Student: The target is a DNA binding HTH domain-containing protein from Myxococcota: MAVVLDDLNLHKAERLLCERALAEAGTIVEAAKLLGITRHALKRRIVKHGIEWPPRRDRGASDGDTPRESAPHLRPVVSGARA

The starting nanobody, numbered sequentially along its chain, is: QVQLQESGGGLVQAGSSLRLACAATGSTSNIDSMGWYRQAPGKQRGMVAIIFDDGDTEYADSVKGRFTISRDNAKNTVYLQMNSLKPEDTATYYCHAVQFREVGGNEEFFPYWGQGTQVTVSS

Predicted starting complex, target first:
Amino acid sequence: MAVVLDDLNLHKAERLLCERALAEAGTIVEAAKLLGITRHALKRRIVKHGIEWPPRRDRGASDGDTPRESAPHLRPVVSGARA
Amino acid sequence: QVQLQESGGGLVQAGSSLRLACAATGSTSNIDSMGWYRQAPGKQRGMVAIIFDDGDTEYADSVKGRFTISRDNAKNTVYLQMNSLKPEDTATYYCHAVQFREVGGNEEFFPYWGQGTQVTVSS
Repeated sequence: MAVVLDDLNLHKAERLLCERALAEAGTIVEAAKLLGITRHALKRRIVKHGIEWPPRRDRGASDGDTPRESAPHLRPVVSGARA
Repeated sequence: QVQLQESGGGLVQAGSSLRLACAATGSTSNIDSMGWYRQAPGKQRGMVAIIFDDGDTEYADSVKGRFTISRDNAKNTVYLQMNSLKPEDTATYYCHAVQFREVGGNEEFFPYWGQGTQVTVSS
């Protein structure tokens, strides 16, 4: 599994690694094993990095409700009825 | 679902204090953490402070010693006490909550955001 880094910021690198481990493992417990950290440590990082889990691929719910907003630096909300 | 409502922002002079509040309503029984993020014009939104369900806290380095996050579980409300404010603290402050759910051994994290409250610190 390869992760491409375009800068050496440790915060950014940590977020990318957490996202890739979650995507590969499919569960928090298994992702934490891939990262070599505890489940609790990964939970804290999910919260801190603003990672939504499970990820929405095809968005099942386009309704209005919870915004699709992710962490502030990921993707701004577009106004309107997206959902 | 969780709705977040911020209050307490405003315009103040450098060196002043403000206290922000964020009340959570709706399905609040599973909120794991609450916190504050901020975004100034032209910058990315960044973490300011988080308080977890066990009472542990984390702060951005730029606010340590000046800001204090606290939580009133009876009111489902998180507070940010902001002391010794500086012009660089000027930003829109967003409440953030993460709802945690465990279903059949699977864990889910759902983030929620408030609409934001403006804090402006003039010199």

Tutor: The structures and outcomes here are all computed predictions, not measurements.

Student: What does D32E in CDR1 do in the first trial?

Tutor: It ranks about the same, so the start remains the current lead. The start has no reliable pose for comparison. The binder's longer Glu32 hydrogen-bonds to target His40 and forms a salt bridge with Lys43, without a predicted advantage.

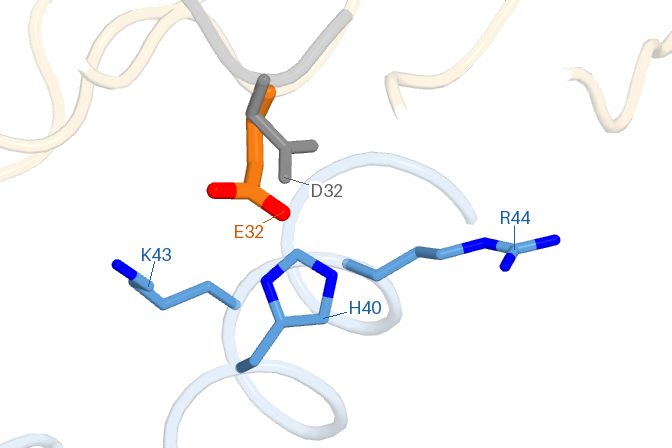
D32E near target His40, Lys43 and Arg44, with the old side chain gray, the new one orange and target residues blue. Dashes in these pictures mark polar contacts in a single prediction; a bond that most other predictions lack is treated as absent in the text.

Student: And N106P with E107L in CDR3?

Tutor: The pair ranks worse. Both replacements remove polar side chains, but neither design docks convincingly, so contacts cannot explain it.

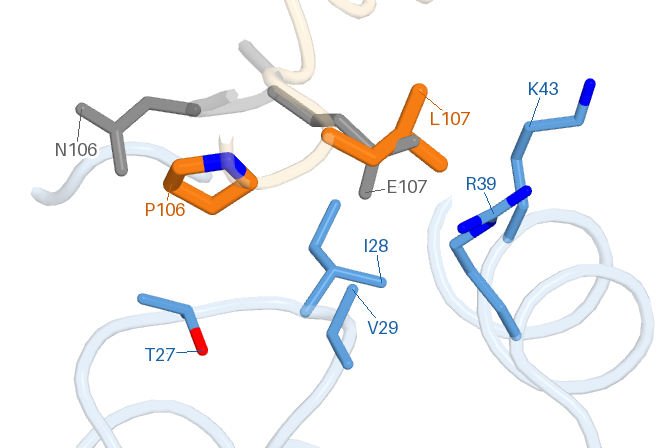
N106P and E107L near target Thr27, Ile28, Val29, Arg39 and Lys43.

Student: What about Y112R in the same loop?

Tutor: The ranking hardly moves. Trading a ring for a positive charge leaves the pose uncertain.

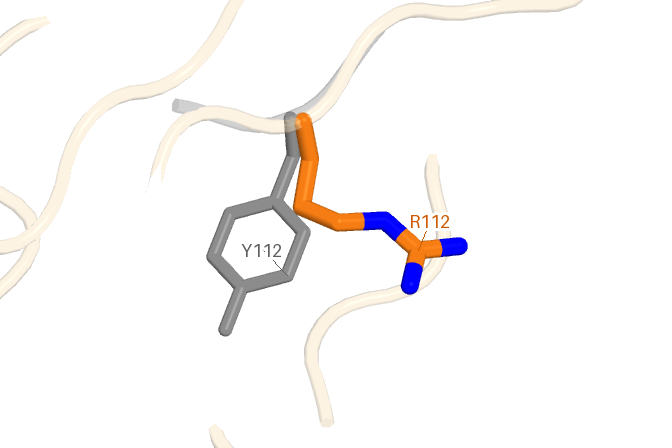
Y112R, with no target residue close enough to draw.

Student: Suppose D54K in CDR2 comes with F109Y in CDR3?

Tutor: They rank about level with the start. Reversing a charge and adding a hydroxyl still gives no dependable pose.

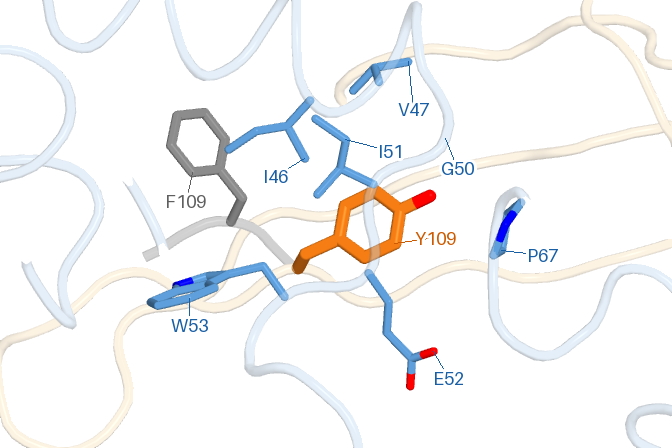
F109Y near target Ile46, Val47, Ile51 and Trp53.

Student: How does F109P fare?

Tutor: It is a far better predicted binder and becomes the current lead. A defined pose emerges, with the binder's Pro109 against target Trp53. Proline stacks well on aromatic rings and restricts the backbone, so it may hold CDR3 in a suitable shape.

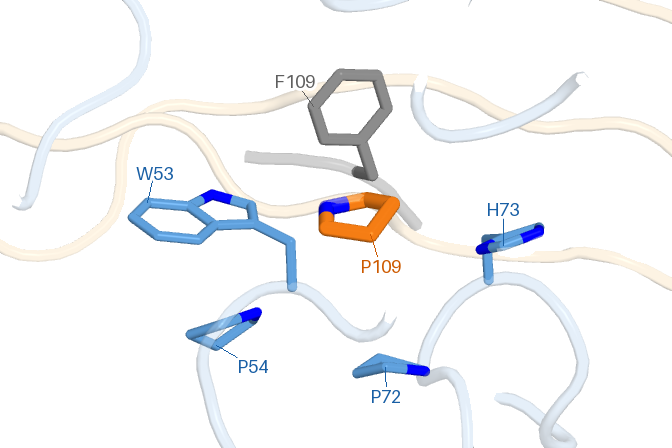
F109P near target Trp53, Pro54, Pro72 and His73.

Student: What happens on adding D54N?

Tutor: It ranks better and is carried forward. The binder's Asp54 forms a salt bridge with target Arg44, whereas neutral Asn54 simply rests against it in a shifted pose. That contact change alone does not explain the gain.

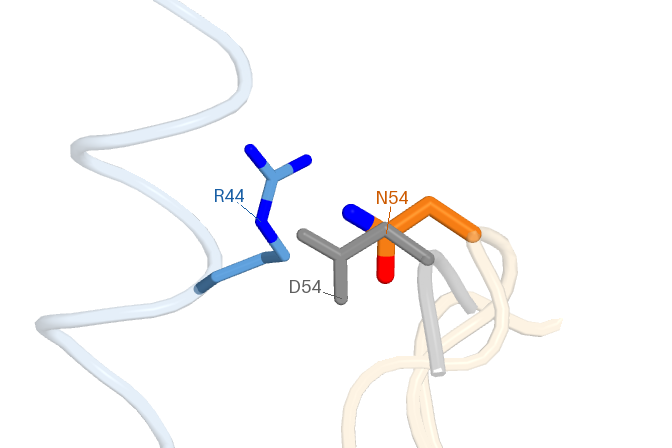
D54N beside target Arg44.

Student: And F52M, also in CDR2?

Tutor: Predicted binding is about unchanged, and the current lead stays. The binder's Phe52 lies against target Arg44, Val47 and Lys48; Met52 meets His40, Lys43 and Arg44 instead. As the pose shifts, binder Ser33 and Ile50 pick up target Val47 and Lys48, perhaps offsetting losses that include two CDR3 hydrogen bonds.

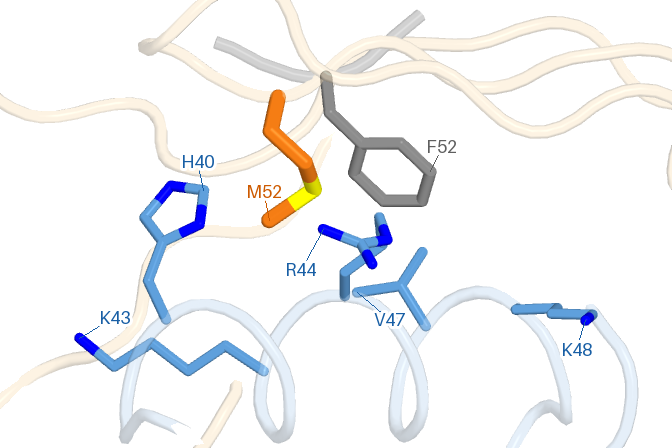
F52M near target His40, Lys43, Arg44, Val47 and Lys48.

Student: What about S33L in CDR1 together with F52W?

Tutor: That makes a poorer predicted binder. The binder's Leu33 only grazes target Val47, as serine does. Bulkier Trp52 keeps target Arg44 and Val47 but loses Lys48, as does binder Glu58. Uncovering that lysine may matter, though neither replacement can be singled out.

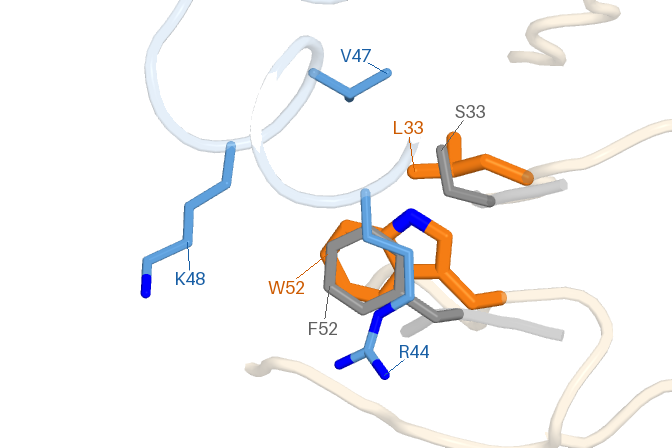
S33L and F52W near target Arg44, Val47 and Lys48.

Student: Where does E58N in CDR2 land?

Tutor: It roughly ties with the current lead and is not kept. The binder's Glu58 lies along target Lys48 and pairs with its charge, while shorter, neutral Asn58 scarcely reaches it. That salt bridge seems dispensable.

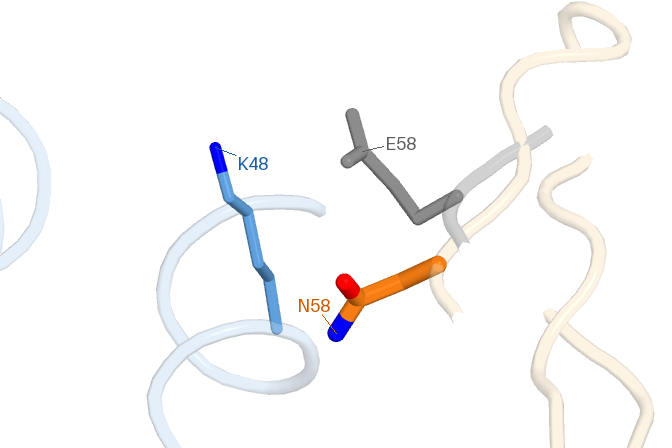
E58N beside target Lys48.

Student: What does E107P do in CDR3?

Tutor: It ranks worse. The binder's Glu107 forms salt bridges with target Arg39 and Lys43, plus a backbone hydrogen bond to Trp53. In a different pose, Pro107 touches Ile28, Val29, Arg39 and Lys43 but makes none of those bonds. This positive patch probably prefers an acid.

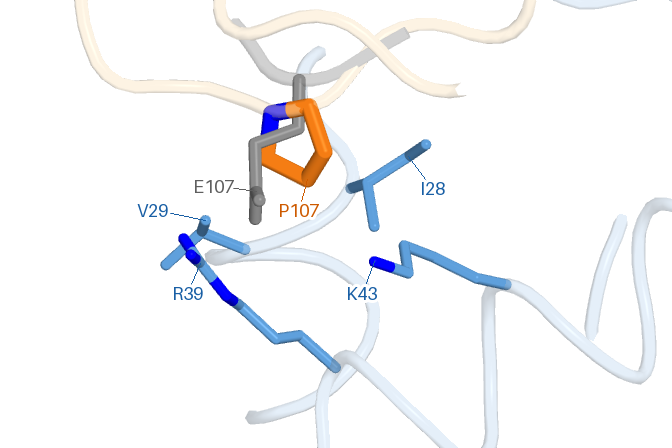
E107P near target Ile28, Val29, Arg39 and Lys43.

Student: And its neighbor, N106Y?

Tutor: The result is a poorer predicted binder with a different pose. The binder's Asn106 touches target Thr27 and hydrogen-bonds to the backbone of Gly26 and Ile28. Tyr106 retains only the Thr27 contact, suggesting that a compact amide suits this exposed backbone.

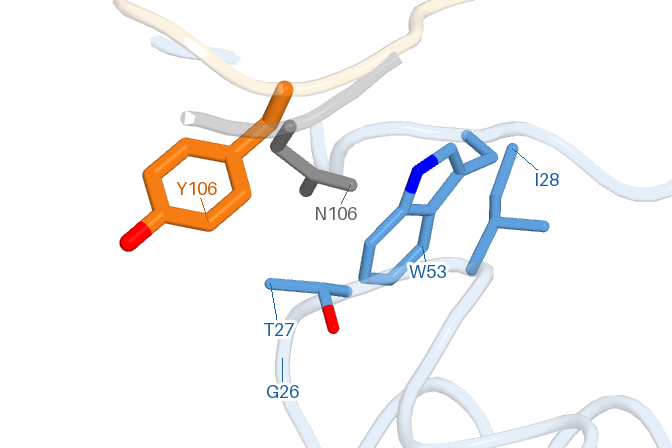
N106Y near target Gly26, Thr27, Ile28 and Trp53.

Student: How about V98F, early in CDR3?

Tutor: It ranks far worse. The binder's Val98 sits against target Val47, and Phe98 spreads onto Ile46 and Gly50 too. However, the pose shifts, and binder Phe52 and Glu58 no longer nestle against target Lys48. The ring may be too large for this spot.

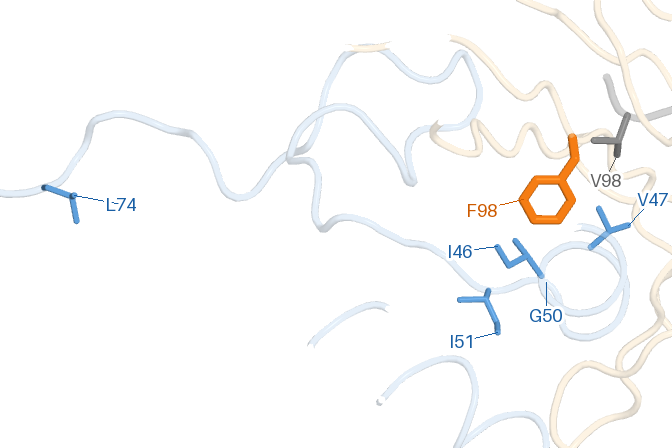
V98F near target Ile46, Val47, Gly50, Ile51 and Leu74.

Student: What comes of N54Q with E108W?

Tutor: Together they rank worse. The binder's Gln54 gains a hydrogen bond to target Arg44, and Trp108 in CDR3 adds target Trp53 to glutamate's contact with Pro54. But binder Asn106 and Glu107 lose their hydrogen bonds to target Ile28 and Trp53. Those losses may outweigh the gains, and either replacement could be responsible.

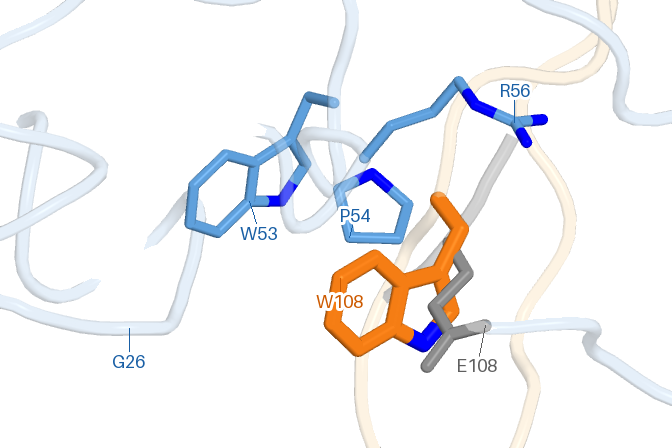
E108W near target Gly26, Trp53, Pro54 and Arg56.

Student: And F52T?

Tutor: It gives a poorer predicted binder. The binder's small Thr52 keeps target Arg44 but drops Val47 and Lys48. Since methionine is tolerated, the position probably needs hydrophobic reach more than a ring as such.

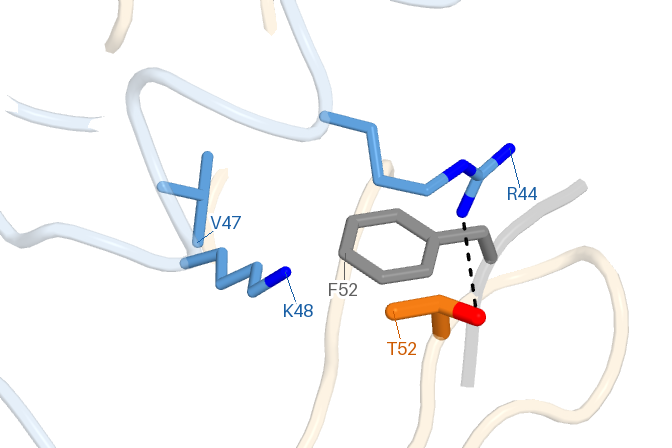
F52T near target Arg44, Val47 and Lys48.

Student: What does V98G do?

Tutor: This one ranks far worse. Without a side chain, the binder's Gly98 loses target Val47, and the shifted pose breaks the salt bridge from binder Asp32 to target Lys43. With larger and smaller residues both ranking poorly, valine appears to be a close fit.

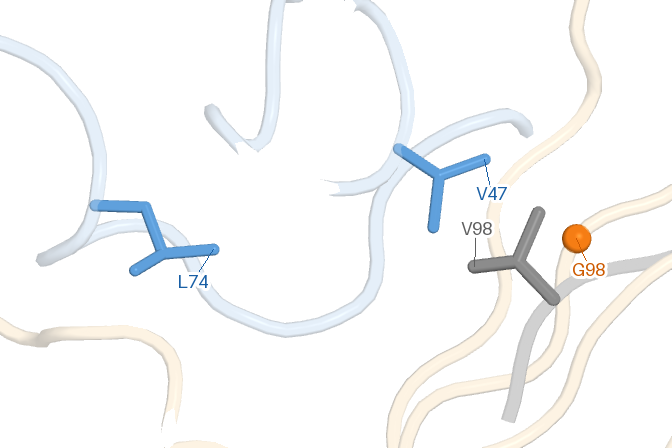
V98G near target Val47 and Leu74.

Student: What about F52E with N106S?

Tutor: The combination is a poorer predicted binder. The binder's Glu52 gains a salt bridge with target Arg44 but gives up Val47 and Lys48. Ser106 makes no lasting contact, losing asparagine's hydrogen bonds to the target backbone. Either loss could contribute.

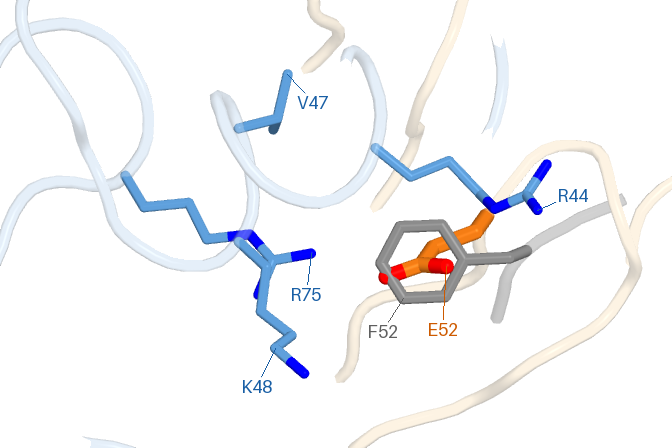
F52E near target Arg44, Val47, Lys48 and Arg75.

Student: And D56L in CDR2 with P111R in CDR3?

Tutor: The pair ranks better and becomes the current lead, in a different pose. The binder's Asp56 only brushes target Arg44, whereas Leu56 lies against it, plausibly along its hydrocarbon stem. Binder Arg111 exchanges proline's contact with target Pro72 for a hydrogen bond to the Ile51 backbone. Their separate contributions are unknown.

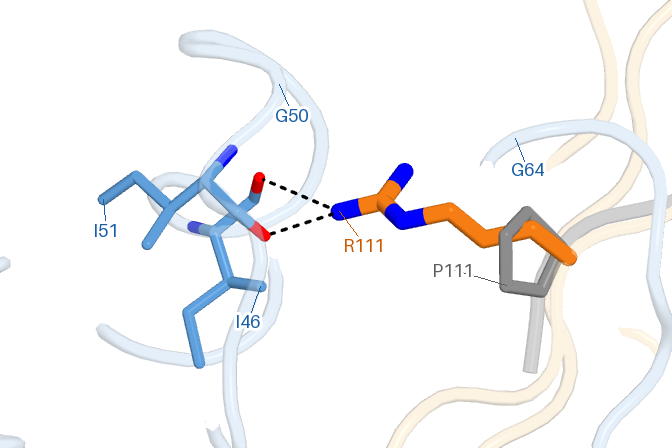
P111R near target Ile46, Gly50, Ile51 and Gly64.

Student: Which design is best overall?

Tutor: That one, carrying D54N, D56L, F109P and P111R. It ranks far better than the start and has a confidently predicted interface.

Its sequence is: QVQLQESGGGLVQAGSSLRLACAATGSTSNIDSMGWYRQAPGKQRGMVAIIFDNGLTEYADSVKGRFTISRDNAKNTVYLQMNSLKPEDTATYYCHAVQFREVGGNEEPFRYWGQGTQVTVSS

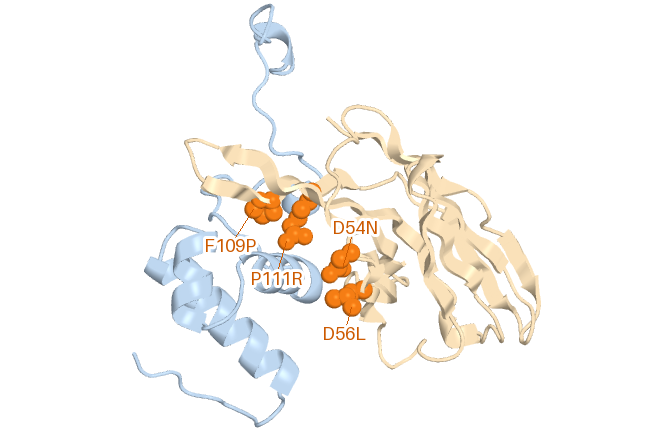
The final complex, with the target pale blue, the binder pale orange and side chains that differ from the start as orange spheres.

Student: So what does this target want from a binder?

Tutor: The predictions favor hydrophobic cover on the target helix around Val47, supplied by binder Ile50, Phe52, Val98 and Phe100, the last also reaching target Ile28, Lys43 and Ile46. Position 98 suits a small branched side chain, and 52 a sizable hydrophobic one. Binder Pro109 against target Trp53 brings the clearest gain.

Charge pairing is favored selectively. Binder Glu107 meets target Arg39 and Lys43, and binder Asp32 shares that lysine, while the acid at 58 seems optional. Near target Arg44, neutral Asn54 and Leu56 feature in the best design. Binder Asn106 beside target Thr27 and binder Arg111 at the target's Ile51 backbone provide polar edges.

The predictions argue against phenylalanine or glycine at binder position 98, threonine at 52, tyrosine at 106 and proline at 107, and against extra local contacts that cost established ones elsewhere.